Changing a minibinder against Ancylostoma UBC9

The target was UBC9 from Ancylostoma, the enzyme that conjugates SUMO to other proteins. The binding site was a largely hydrophobic patch of loops, rich in prolines and aromatic residues and bordered by strand and helix.

Target sequence: MAGIAAGRLAEERKAWRKDHPFGFIAKPVKNPDGTLNLFNWECAIPGKKDTIWEGGLYKIRMLFKDDFPSTPPKCKFEPPLFHPNVYPSGTVCLSLLDENKDWKPSITIKQLLIGIQDLLNNPNPDDPAQAEAYQIFCQNR

Starting binder, 63 residues: NRLEKELNKVLKEIKKYVTKEQYEYVLNFKREVMKEAKNKKQKEEHLRTLITSFKLYLFIKKQ

Structure prediction before any mutation:
């Protein structure tokens, strides 16, 4: 099923190159031989206007499996953020990224990146990922 | 370095609102993030990200 995933990811890349939200970056990495690796994307999320994140550009990697779009990508901030919904590894904990919760095959890379941008300023207590950050965050709510 | 001084200011404020164990966790997090910076450009990017993350944390603690 890697052919289905590659086809969908090629379509996602084509759509992104035609039209994407201002300030966002999403592009497949290059393999050592110069070809594109459609299963590993280097992305960047601008900080949302009127938030403490404004002015920053937050690098995030998307890693896709061969059964994409049946399963969501793993989304990992590089470097990790100190954020209740981001694991110490940098991996984003979000229901949209969970095949057993809100992930749907129709969800686009654009929708994921916008959703993660929104998460930065709207932490979700139902998706705890970094125990110390989450514990500290919840103690003063 | 200006970014390092700003990060230290935020860390000093955080220290006022957390336990010793929580503060050691924050310091370790900073240390691990900075370990991954391999050049001056990455070091500055990592410092900026840490400053923003820790400012969010500080804002929450002050509520």
């Amino acid at each position: 099923m890697a052919g289905i995933a590659a086809g969908r990811l090629a379509e996602e890349r084509k759509a992104w190159r035609k039209d994407h939200p201002f300030g966002f970056i999403a592009k497949p990495v290059k393999n050592p031989d110069g070809t594109l690796n459609l299963f590993n994307w280097e992305c960047a999320i601008p900080g949302k206007k009127d938030t403490i994140w404004e002015g920053g550009l937050y690098k995030i990697r998307m890693l896709f499996k061969d059964d994409f779009p049946s399963t969501p990508p793993k989304c990992k901030f590089e470097p990790p953020l100190f954020h209740p919904n981001v694991y110490p590894s940098g991996t984003v904990c979000l229901s949209l990224l969970d095949e057993n919760k809100d992930w749907k095959p129709s969800i686009t890379i654009k929708q994921l990146l916008i959703g993660i941008q929104d998460l930065l300023n709207n932490p979700n207590p139902d998706d705890p990922a970094q125990a110390e950050a989450y514990q500290i965050f919840c103690q003063n709510r | 370095n200006r970014l390092e001084k700003e990060l230290n200011k935020v860390l000093k404020e955080i220290k006022k609102y957390v336990t010793k164990e929580q503060y050691e966790y924050v310091l370790n997090f900073k240390r691990e993030v900075m370990k991954e910076a391999k050049n001056k450009k990455q070091k500055e990017e990592h410092l900026r990200t840490l400053i923003t993350s820790f400012k969010l944390y500080l804002f929450i603690k002050k509520q």

All complexes here were modeled, and all binding outcomes were predicted rather than measured.

The starting binder used its second and third helices. Its Y25, V26, F29, S53, F54 and Y57 surrounded target F82, while its V33, H46 and T49 met target P79. Binder T52 and L56 rested against target I52 and W53, and binder E45 formed a salt bridge with target K59. Each mutant was made from, and compared with, the current lead, meaning the best design up to that point. Changes always refer to the binder.

1. With F54L, the binder was expected to bind about as tightly as the starting design. Leucine, like the phenylalanine before it, reached from helix 3 to target F82, so a smaller hydrophobic side chain apparently sufficed in this setting. The change was not kept.

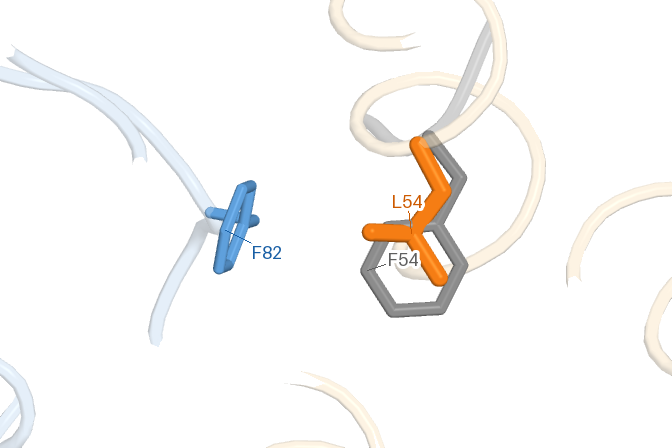
Binder change F54L beside target F82, with the old side chain in gray, the new one in orange and the target in blue. In every panel, a dashed line is a polar contact in that particular model; the text counts only contacts that most of the models share.

2. The S53D mutant underperformed the current lead in predicted binding and was dropped. The serine in helix 3 had sat against target F82 and hydrogen-bonded to its backbone. The mutant could not be placed reliably, but a larger, charged group probably fitted poorly in that tight, mostly nonpolar spot.

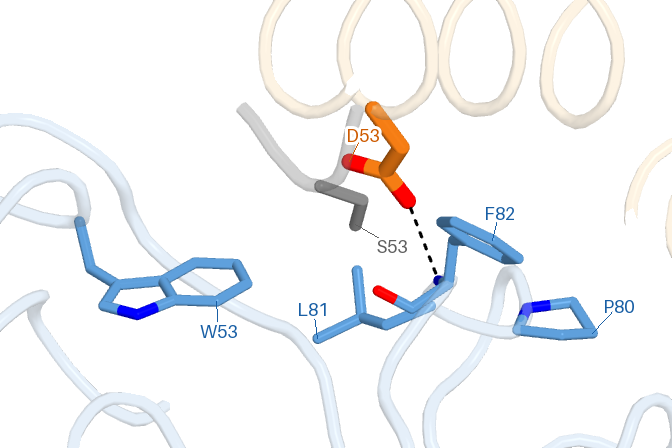
S53D with target W53, P80, L81 and F82.

3. Per the model, F29Y/Q63F probably impaired recognition of the target, and neither change was kept. Binder F29 in helix 2 had covered target P80, L81 and F82, whereas the terminal Q63 had no stable partner. The added hydroxyl at the interface was the likelier culprit, but the binding geometry was uncertain and the two effects could not be separated.

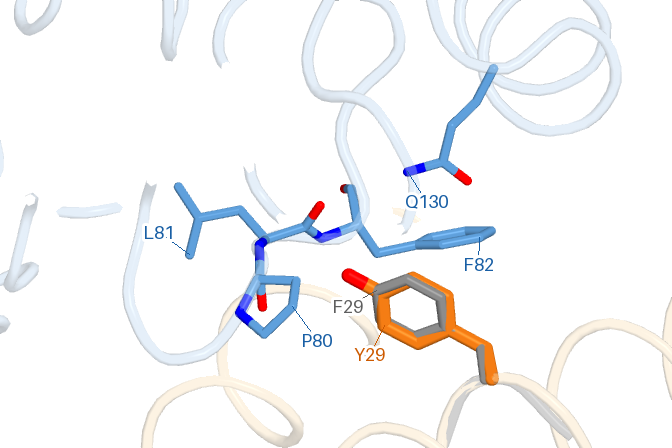
F29Y with target P80, L81, F82 and Q130.

4. Bearing Y25R, the binder was predicted to bind with roughly unchanged strength. The helix 2 tyrosine had touched target F82 and hydrogen-bonded to target Q130, while arginine formed a salt bridge with target E132. The new pairing may have offset the losses, and the lead stayed as it was.

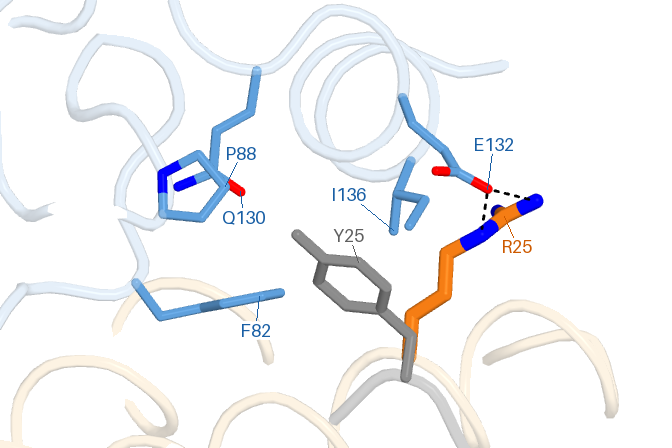
Y25R with target F82, P88, Q130, E132 and I136.

5. The call for V26D/F29L was that predicted binding fell sharply, so the pair was discarded. Both original helix 2 residues had contacted target F82, and no dependable complex emerged without them. Burying a carboxylate beside an aromatic ring is usually costly, though losing the ring at binder position 29 could also have mattered.

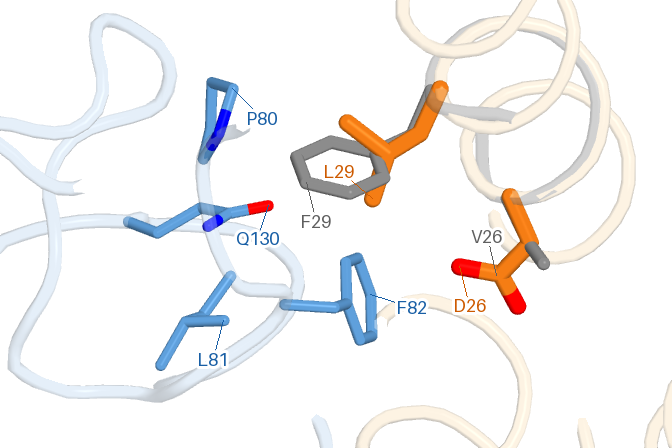
V26D/F29L laid onto the earlier design's pose, with target P80, L81, F82 and Q130.

6. The computed affinity of Y25G/F29L came out far behind the current lead, which stayed in place. Glycine removed the side chain that had met target F82 and Q130, and it also tends to destabilize helices. The mutant's placement was uncertain, and because F29L again came with another change, its own cost remained unknown.

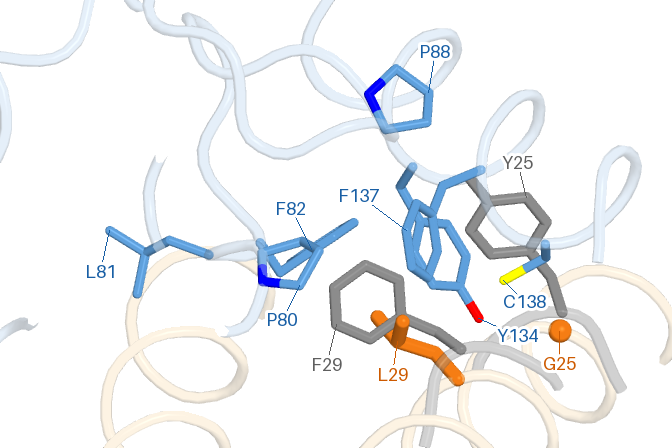
Y25G/F29L with target P80, L81, F82, P88, Y134, F137 and C138.

7. With V33K/T49V/F54E/Y57D, the binder was expected to bind far less tightly, and the set was dropped. Binder V33 and T49 had touched target P79, while F54 and Y57 had flanked target F82. Putting three charges into hydrophobic contacts plausibly explained the lack of a convincing complex, but no single change could be blamed.

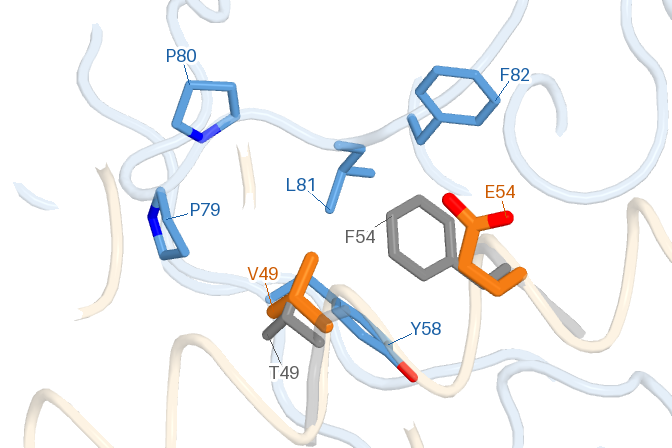
T49V and F54E laid onto the earlier design's pose, with target Y58, P79, P80, L81 and F82.

8. The F29H mutant far outperformed the current lead in predicted binding and replaced it. Histidine kept the contacts with target P80 and F82 but gave up L81. Elsewhere, binder T49 moved from target P79 to Y58, and binder E45 lost its salt bridge. A smaller, more polar ring may have suited this loop, although the contacts alone did not explain so large a gain.

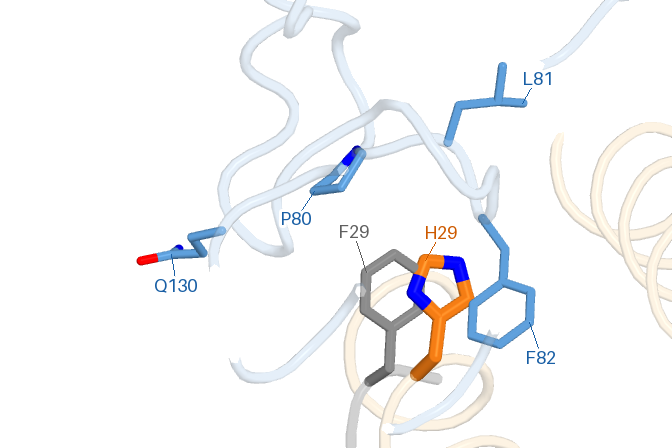
F29H with target P80, L81, F82 and Q130.

9. Per the model, Q22M/Y25F/F54L/I60M probably impaired recognition severely, and the F29H design remained the lead. Binder M22, F25 and L54 all touched target F82, with M22 also reaching N140 and F25 reaching P88. Binder M60 met target P84, P123 and Y134, where isoleucine had only grazed P84. More hydrophobic contact evidently did not guarantee a better prediction, and the source of the loss was unclear.

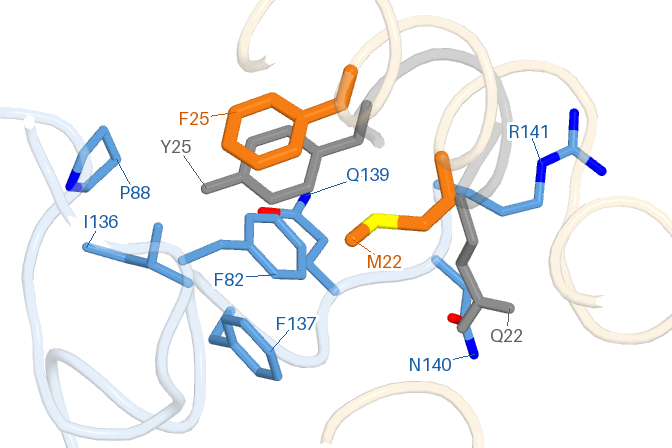
Q22M and Y25F with target residues including F82, P88, F137 and N140.

10. Bearing T52K, the binder was predicted to bind about as strongly as before. The helix 3 threonine had leaned on target I52 and W53. Lysine kept the W53 contact and hydrogen-bonded to the backbone of target I52 and E54. Such bonds compete with water, which may be why they brought no clear benefit, and threonine was retained.

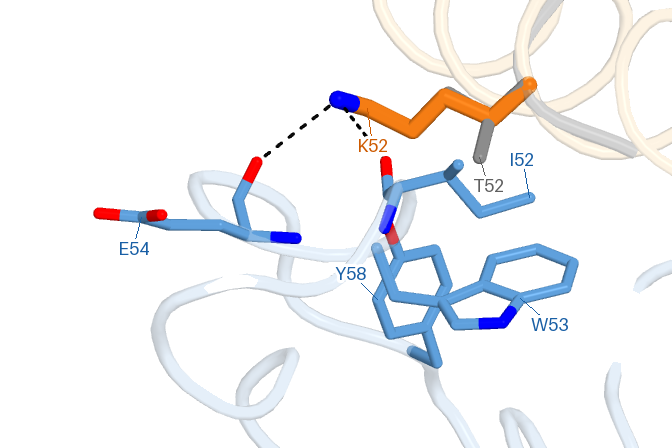
T52K with target I52, W53, E54 and Y58.

11. For E45R, the predicted effect on binding was essentially flat, so it was not adopted. In the lead, this helix 3 glutamate only brushed target K59, and arginine put a like charge near that lysine. The binder shifted, its Y57 trading target F137 for Y134. The tolerance suggested that charge pairing here contributed little.

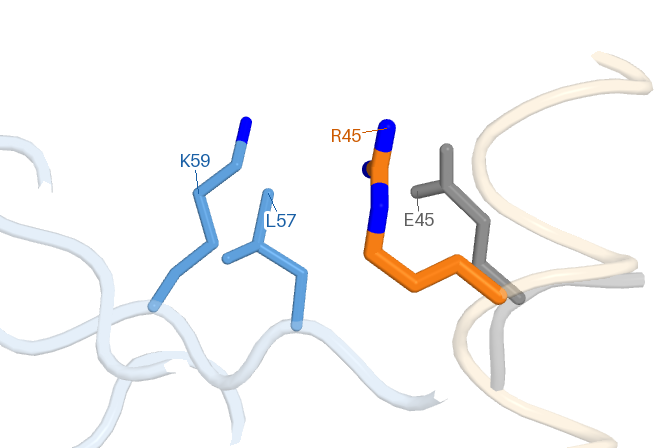
E45R with target L57 and K59.

12. The modeled affinity of V26L/E45M/S53R/Y57S came out far behind, and nothing was carried forward. Binder V26, S53 and Y57 had all lined target F82, while E45 lay at the margin. Arginine may have crowded the serine's space beside target W53, and Y57S removed an aromatic wall, but there was no trustworthy pose to confirm either idea.

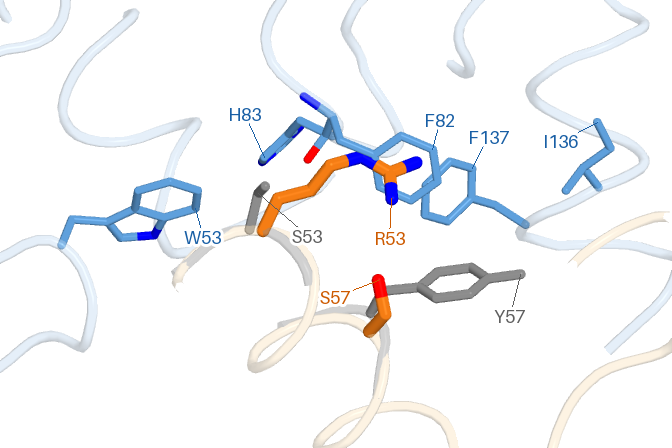
S53R and Y57S laid onto the earlier design's pose, with target W53, F82, H83, I136 and F137.

13. With F54L, now made on the F29H lead, the binder was expected to bind far less tightly, so phenylalanine stayed. Leucine still touched target F82, and binder E45 regained its bridge to target K59, so the contacts did not explain the drop. The same change had been neutral in mutant 1. Perhaps the large ring at binder position 54 mattered more once position 29 held a smaller one.

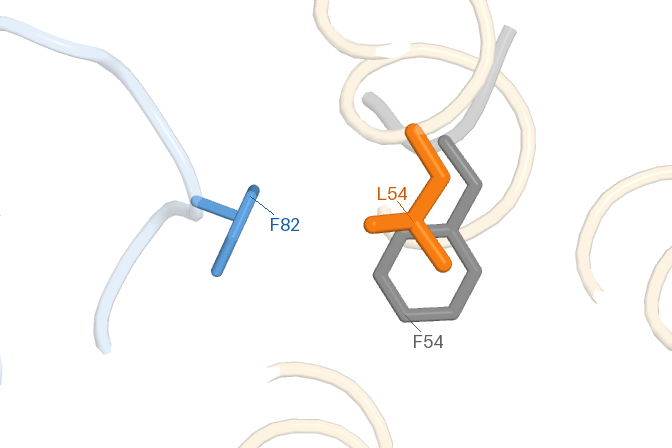
F54L beside target F82.

14. The K61D mutant fell far short of the current lead in predicted binding and was rejected. The lysine, late in helix 3, had only skimmed target N140 and R141, and aspartate made no lasting contact. The binder shifted, losing its T49 contact with target Y58 while restoring the bridge to target K59. The charge reversal may therefore have acted indirectly, through the seating of the helix.

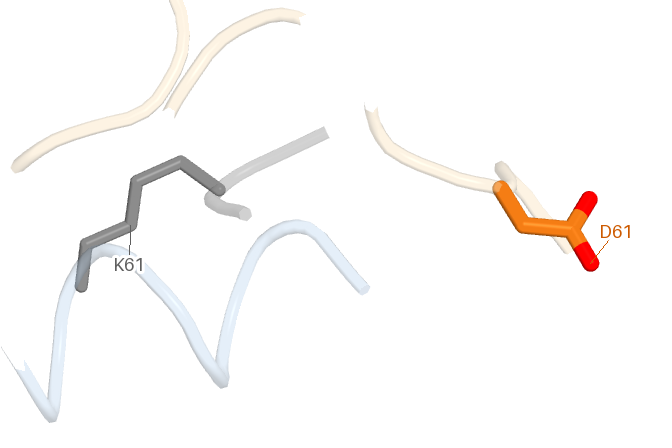
K61D, with the old binder laid onto the new pose and no target residue close enough to draw.

15. Per the model, Q22E/L56F probably enhanced recognition, and this mutant became the lead. Binder L56 in helix 3 had touched only target I52, whereas phenylalanine reached I52, W53, H83 and P123. Position 22 in helix 2 stayed peripheral, grazing target Q135 instead of N140 and R141. The bridge to target K59 returned, binder K55 replaced T52 against target I52, and binder Y57 left target F137. Better filling by the ring was an appealing explanation, but neither change was tested alone.

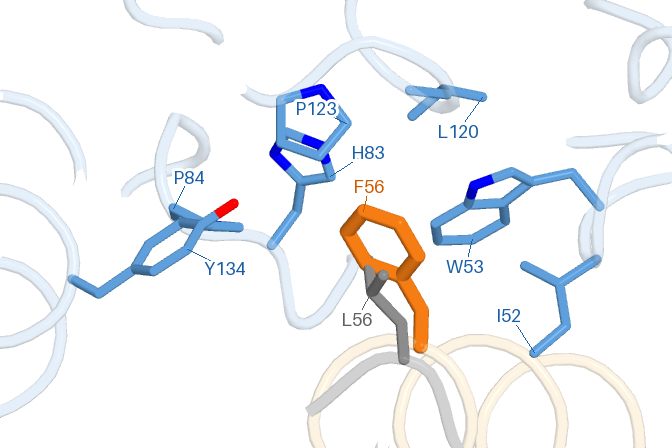
L56F with target I52, W53, H83, P84, L120, P123 and Y134.

16. Bearing E22S/S53K, the binder was predicted to bind much less strongly, and the lead held. Binder E22 had made little contact, while S53 had nestled against target W53 and F82. As with aspartate and arginine at position 53, no reliable complex resulted. That pattern pointed to intolerance of bulk or charge, although only S53D had been isolated.

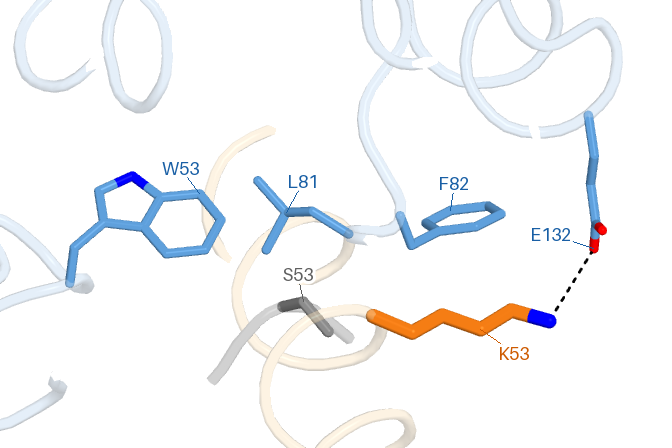
S53K with target W53, L81, F82 and E132.

17. The predicted affinity of K9R/E22Y/T49V/F59M came out ahead, and all four changes were kept. Binder Y22 lay against target F82 and Y134, where glutamate had only skimmed Q135. Valine, shaped like threonine but nonpolar, kept target Y58 and added P79. Binder position 9 in helix 1 still had no stable partner, and M59 newly grazed target N121. Binder Y25 also gained target Q130, while K55 lost target I52. The packing at positions 22 and 49 seemed the likeliest benefit, but the credit belonged to the set.

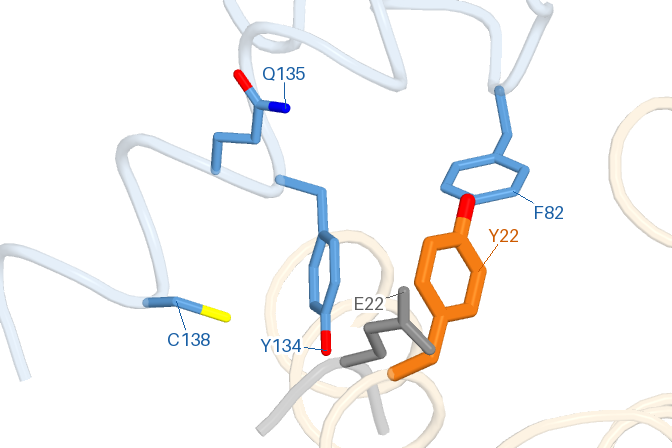
E22Y with target F82, Y134, Q135 and C138.

The best design overall was mutant 17, which carried K9R/Q22Y/F29H/T49V/L56F/F59M relative to the start. It was predicted to bind far better than the starting design, with a confidently modeled interface.

Final sequence: NRLEKELNRVLKEIKKYVTKEYYEYVLNHKREVMKEAKNKKQKEEHLRVLITSFKFYLMIKKQ

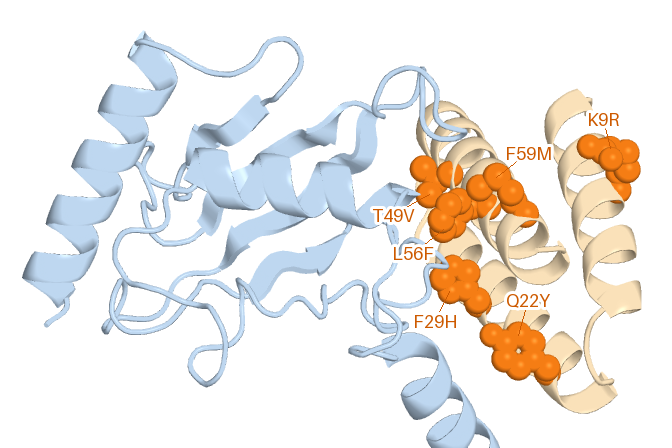
The final complex, with the target in pale blue, the binder in pale orange and side chains that differ from the start as orange spheres.

Overall, the predictions favored a snug, largely aromatic enclosure for target F82, built from binder Y22, Y25, V26, H29, S53, F54 and Y57. Histidine at 29 was the only gain traced to a single change, and alongside it phenylalanine at 54 was strongly preferred to leucine. Position 53 did best as a small, neutral serine able to hydrogen-bond to the target backbone. On the flanks, the favored combinations put an aromatic ring at binder position 56 against target I52, W53, H83 and P123, and a compact hydrophobic residue at 49 against target Y58 and P79.

Binder positions 25, 45 and 52 accepted a positive charge without predicted benefit. The predictions disfavored charge at binder position 53, aspartate at 61, and combinations that put acids at 26, 54 or 57 or stripped rings from around target F82.